# Side-chain substitutions in a nanobody against ribosomal protein eL33

The target is archaeal large ribosomal subunit protein eL33: MNKLELIGKKGIIANYRRGRHTVHPKHCILVFSGITTRKDANKLIGRTVVWYSSSGKELKGKISRAHGNSGAVRAHFKKKGVPGQALGQKITIIK

The binder is a nanobody (VHH), starting from: QVQLQESGGGLVQAGGSLRLSCAASGNLSNVLLTGWYRQAPGKERELVAGIFPKGPIDYADSVKGRFTISRDNAKNTVYLQMNSLKPEDTAVYYCAVLIILNIIGGELKVYWGQGTQVTVSS

The predicted pose of the binder on its target:
């Protein structure tokens, strides 16, 4: 997949990344439709994603690496990270 | 463990319709994504349609407007309504689910069905 084919791709914010006793709200696990292998997940590295709050505020993140072998990816979000209400909600690749 | 059973495939003339079903059983408490994929001979498996638990739906460009994915949570079944079928839709269609195995570690697994053949004749 090239960059233009990925723009608009839909996914969800599956979970925060966790330490043993901590939650890292800037570091999330994302899953995208159609991305089910690590090979395909690696193609997403470096892409920018966005989540929109109910008030329309933007929160952007960047995909940093594959997570596991089933197509999930890790992403790093700006500001205070992803609020709890965003878990399970839509995320979209924008560039 | 999750088991998936596809049904509804068959032979149909171009312009016709089919409805595929994917019945899921086993431990379904942590499903993140259910989708339909297809693989034509000599080609890679490709996404047709995916549905997330809270409603976002994604379609391949080649099927938009013709195919509709839907879900019946009471029956743990996902459907693919395929209208205006074309010969290029000929493929084995697979249902897949993505599940969190370990919420703390974030471990995920994809389960695949056996596939159901769809053949669209000219």

The site spans target strands bearing K10, I12, N15 and V31, and loops bearing S33, G34, T36, H67 and S70. The binder's CDR1 and CDR2 gather around I12 and S33, its CDR3 reaches from N15 to S70, and its framework covers G34 and T36. Numbering is sequential along each chain, without antibody conventions.

All structures and effects on binding are computed estimates, not measurements. Each mutant is compared with its parent, the best design so far.

## 1. I57Q

With I57Q, the binder is expected to bind about as tightly. Isoleucine and glutamine at this CDR2 position both merely graze target K10, so side-chain polarity seems to matter little. The parent stays.

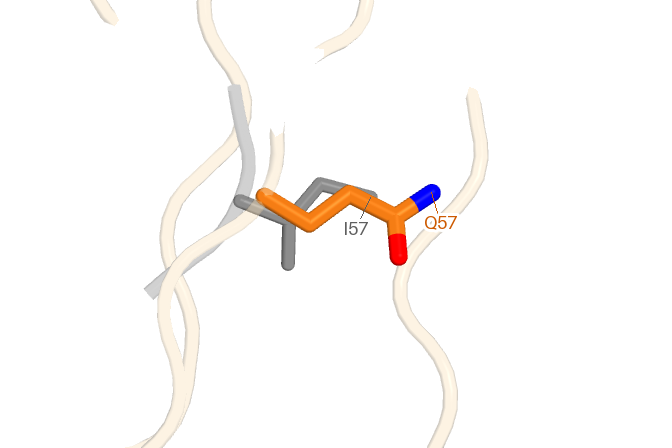
I57Q, with no target residue near enough to draw; close-ups show old side chains in gray, new ones in orange and target residues in blue. Dashes in these pictures mark polar contacts in a single prediction; the text follows the consensus of the predictions, so the two can differ.

## 2. L33F

L33F is a predicted gain for binding and becomes the parent. Both CDR1 side chains rest against target S33, which the broader ring may cover better. The gain comes although binder Y37 loses its hydrogen bond to the backbone of target G34.

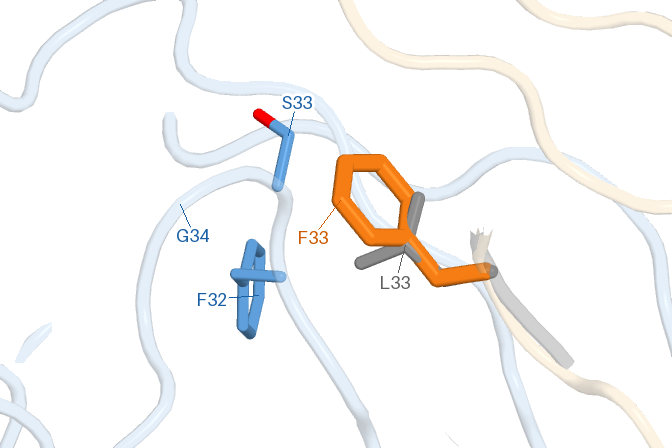
L33F beside target F32, S33 and G34.

## 3. P53W

Carrying P53W, the binder is impaired in predicted binding, and the mutant is dropped. In CDR2, proline only brushes target I12, whereas tryptophan reaches L87 and G88. Binder L32 meanwhile loses target V31, suggesting that the bulky ring disturbs neighboring packing.

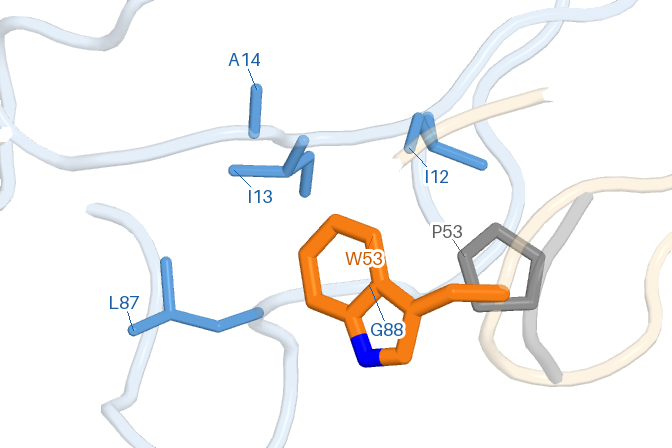
P53W with target I12, L87 and G88.

## 4. L98Y

With L98Y, the binder is expected to bind less tightly, so leucine stays. This CDR3 residue keeps its contact with target V31 and adds T36, but CDR2 contacts with target K10, S33 and G88 disappear. The longer side chain may nudge the binder out of register.

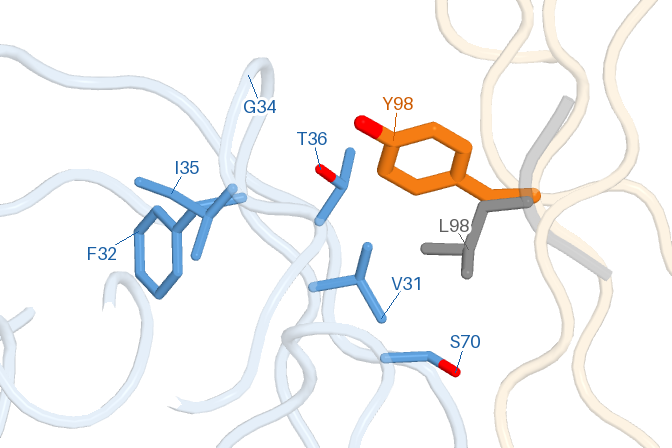
L98Y near target V31, T36 and S70.

## 5. P56D

P56D is a computed gain for binding and is carried forward. Both residues make only glancing contact from CDR2 with target K90. Aspartate may suit the positive charge nearby, but no salt bridge appears, and mixed changes elsewhere leave the cause uncertain.

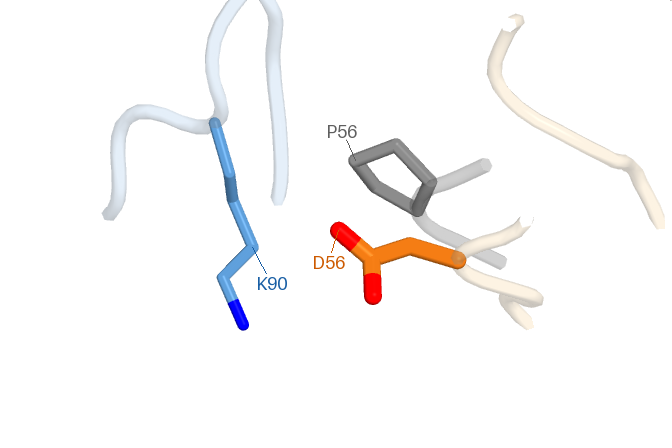
P56D beside target K90.

## 6. I100L

Carrying I100L, the binder is improved in predicted binding and becomes the parent. Both CDR3 isomers lie against target A14. Moving the side-chain branch may ease the fit, but the contacts do not explain the gain.

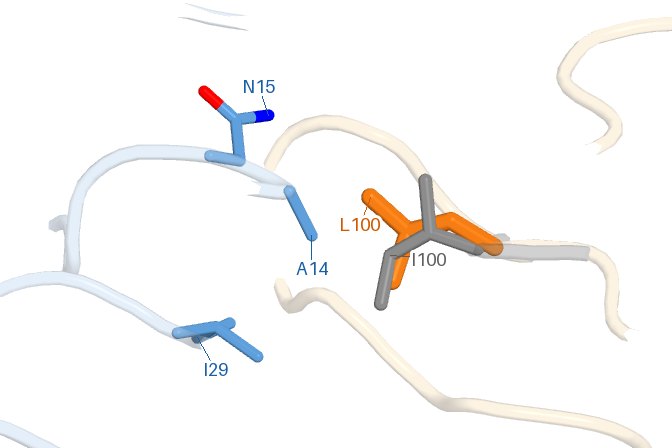
I100L with target A14, N15 and I29.

## 7. F52Q

With F52Q, the binder is expected to bind far less tightly, and the parent stays. The CDR2 phenylalanine lies across target K10, G11, I12 and S33; with glutamine, the complex cannot be modelled reliably. A flexible amide is probably a poor replacement for a flat, nonpolar ring here.

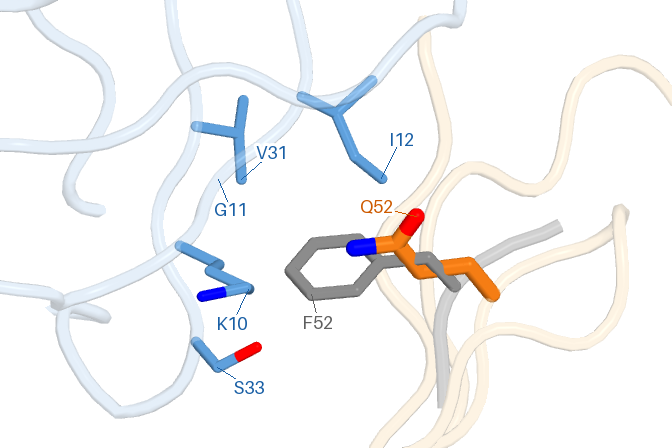
F52Q against target K10, G11, I12 and S33.

## 8. I103L and L108V

Together, I103L and L108V are a predicted gain for binding, and both are kept. In CDR3, residue 103 goes from skimming target N15 and R18 to having no persistent contact. The shorter V108 retains target V31, A72 and a backbone hydrogen bond to S70, while binder V110 gains its own backbone bond to S70. The loop may sit more closely, but neither substitution can be credited alone.

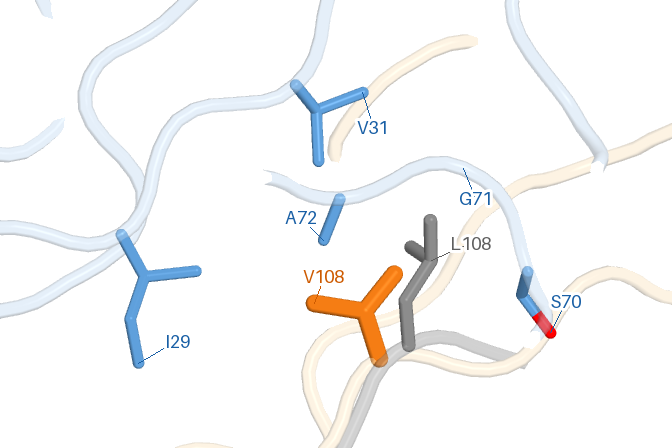
L108V among target V31, S70, G71 and A72.

## 9. F52S and V108A

Carrying F52S and V108A, the binder is severely impaired in predicted binding, and neither is kept. Both remove nonpolar surface, from around target I12 and V31 respectively, and no dependable binding mode emerges. Given F52Q, losing the ring could suffice, but the effects are not separated.

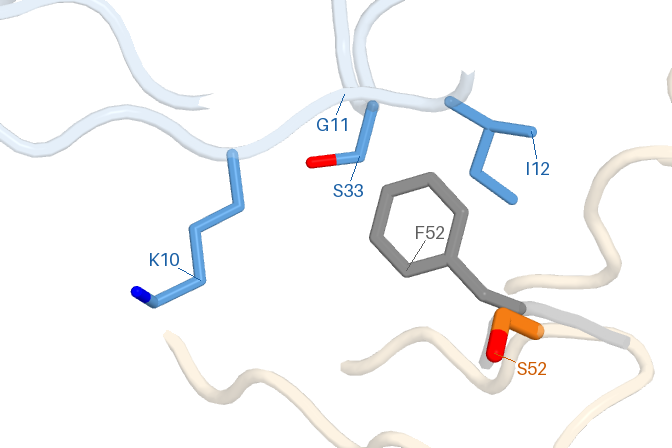
F52S with target K10, G11, I12 and S33.

## 10. F52D

With F52D, the binder is expected to bind much less tightly, so phenylalanine stays. The model again finds no convincing placement. Although target K10 offers an opposite charge, aspartate apparently cannot replace the ring's cover over G11 and I12.

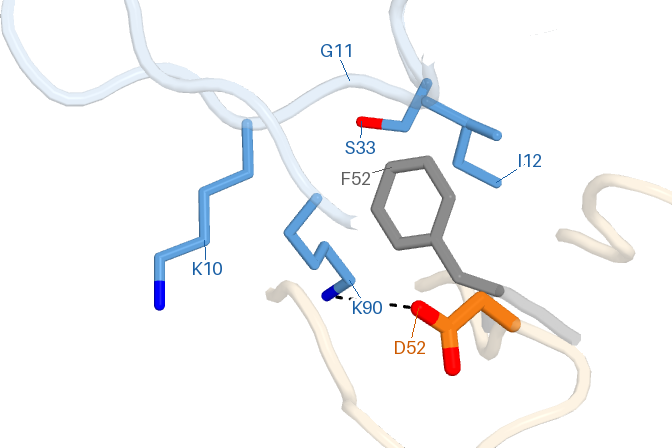
F52D near target K10, G11, I12 and K90.

## 11. G105P

G105P is essentially neutral for predicted binding and is not adopted. In CDR3, glycine's backbone hydrogen bond to target H67 gives way to light contact with I29 and H67, and binder V108 loses its bond to target S70. The loop seems able to spare these bonds.

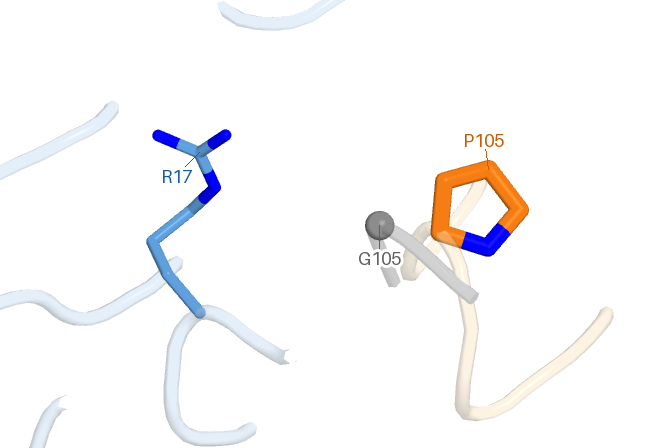
G105P beside target R17.

## 12. D58N

Carrying D58N, the binder is impaired in predicted binding, so aspartate stays. Both CDR2 residues touch and hydrogen-bond to target S33, but the mutant loses the backbone bond from binder I57 to target K10. The negative charge may help hold CDR2 near target K9 and K10.

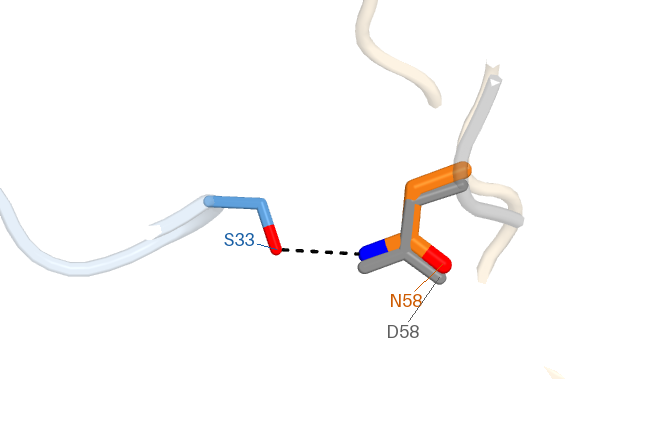
D58N beside target S33.

## 13. I57V

With I57V, the binder is expected to bind about as tightly, and the parent stays. Both residues hydrogen-bond to target K10 through their backbone. As with I57Q, the side chain seems to contribute little.

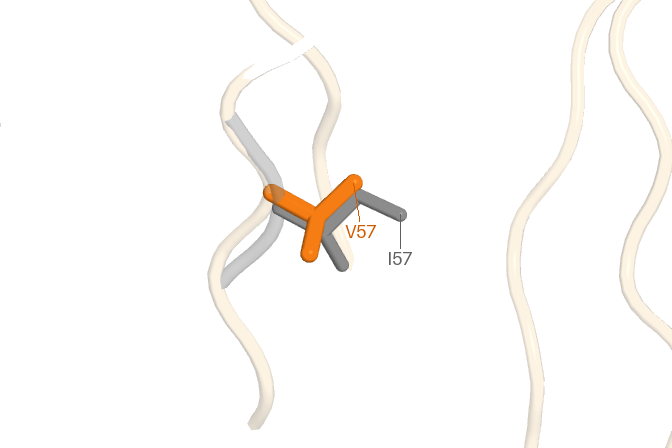
I57V, with no target residue close enough to be shown.

## 14. G106V and V110S

The pair G106V and V110S leaves predicted binding about the same and is not kept. In CDR3, V106 adds contact with target N15, R18 and I29, while S110 gives up valine's packing against T36 and S70. Both keep their backbone hydrogen bonds. The changes may cancel, or each may be minor.

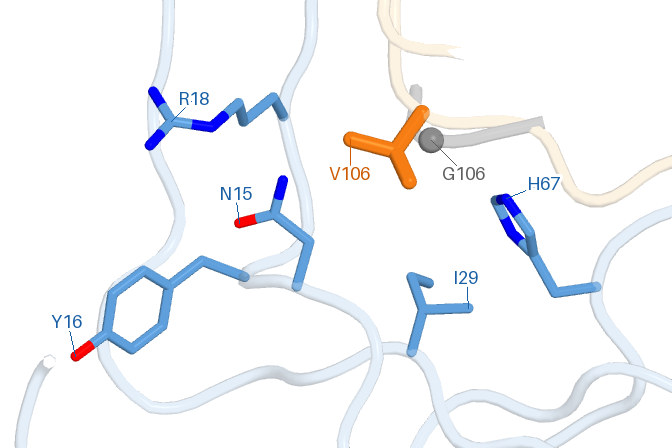
G106V among target N15, R18, I29 and H67.

## 15. G106D

Carrying G106D, the binder is practically unchanged in predicted binding, so glycine stays. Aspartate keeps the backbone bond to target H67 and adds a salt bridge to R17, a hydrogen bond to the R18 backbone and contact with I29. The cost of stripping water from the charge, or the lost bond from binder V108 to target S70, may offset these.

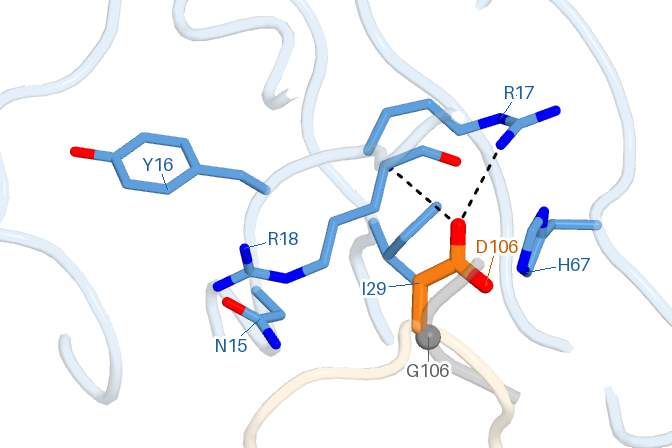
G106D with target R17, R18, I29 and H67.

## 16. G106A

With G106A, the binder is expected to bind about as tightly, and the parent stays. The new methyl group meets target I29, and the backbone bond to H67 persists. Position 106 seems to accept added contacts without profiting from them.

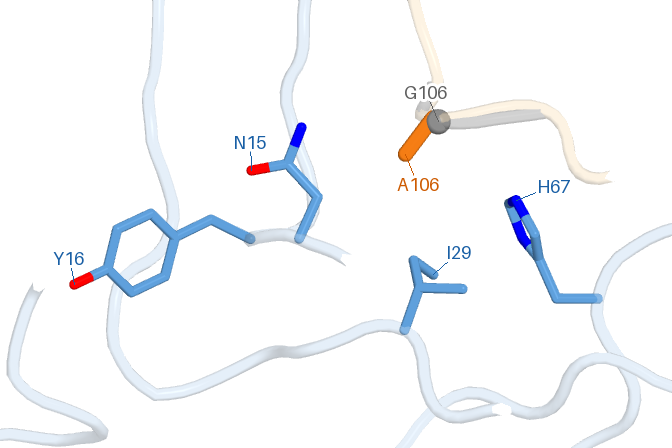
G106A near target N15, I29 and H67.

## 17. L32Y and E107K

Together, L32Y and E107K are a large predicted loss for binding and are dropped. In CDR1, residue 32 keeps target I12 but trades A14 for V31. In CDR3, E107 lightly touches target H67, whereas lysine finds no lasting partner. Backbone bonds to target K10 and S70 are also lost. Extra bulk or charge reversal near a basic surface could be responsible.

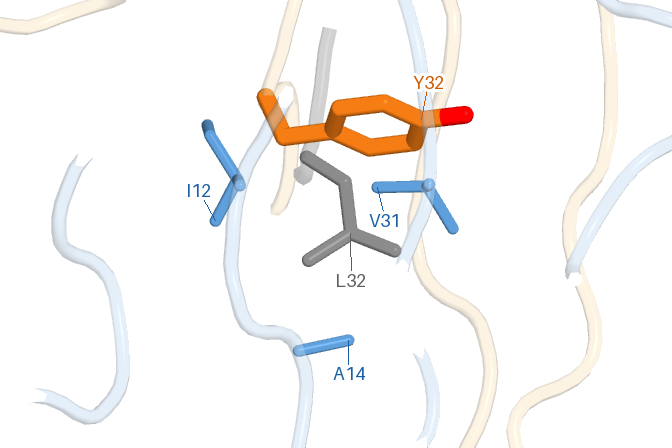
L32Y with target I12, A14 and V31.

## 18. D58W and G106D

Carrying D58W and G106D, the binder is greatly impaired in predicted binding, and the parent stays. The binder docks differently: residue 58 leaves target S33 for V31 and S70, and residue 106 leaves H67 for the fringe of K90. Since G106D alone is neutral, the bulky, uncharged tryptophan is the likelier cause.

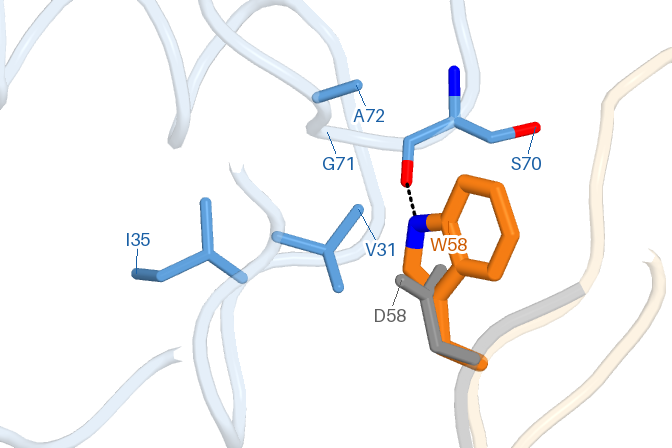
D58W with target V31, S70 and A72, with the old binder laid onto the new pose.

## 19. K109N

With K109N, the binder is expected to bind about as tightly, so lysine stays. A marginal CDR3 contact with target S70 becomes a hydrogen bond, which may simply replace one to water.

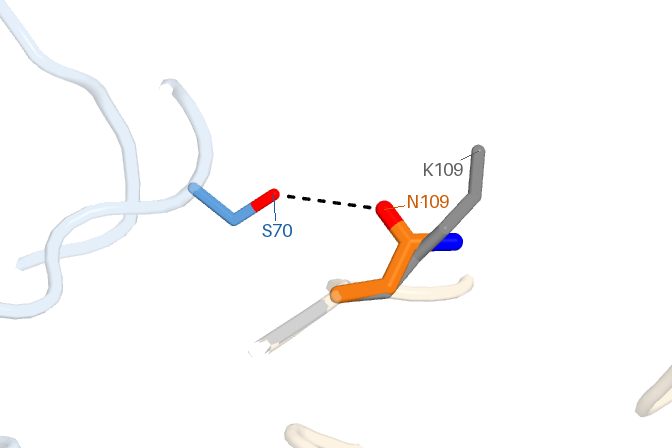
K109N beside target S70.

## The resulting design

The best design carries L33F, P56D, I100L, I103L and L108V. It is predicted to bind far better than the start, with a confidently modelled interface.

Its sequence is: QVQLQESGGGLVQAGGSLRLSCAASGNLSNVLFTGWYRQAPGKERELVAGIFPKGDIDYADSVKGRFTISRDNAKNTVYLQMNSLKPEDTAVYYCAVLILLNLIGGEVKVYWGQGTQVTVSS

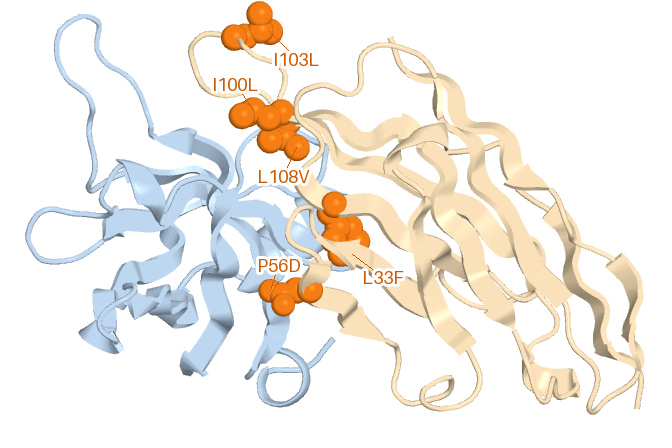
The final complex, with the target in pale blue, the binder in pale orange and side chains that differ from the start as orange spheres.

## What this target wants from a binder

The predictions favor phenylalanine at binder position 52, lying across target K10, G11 and I12; every polar replacement tried brings a large computed loss. Around target S33, they favor phenylalanine at binder position 33 and aspartate at 58, where even asparagine falls short. Aspartate is also preferred to proline at 56, near target K90.

Moderate aliphatic side chains suit the strand surface: binder L32 on target I12 and A14, L98 and V108 on V31, and L100 by N15. CDR3 backbone bonds to target H67 and S70 complete the modelled interface, along with framework Y37, L47 and W112 over the target's S33–T36 loop.

The predictions argue against large aromatics at binder positions 53 and 98, probably at 58, and against combining L32Y with E107K. Positions 57, 105, 106 and 109 tolerate the substitutions tried, but added hydrogen bonds or salt bridges there bring no predicted gain.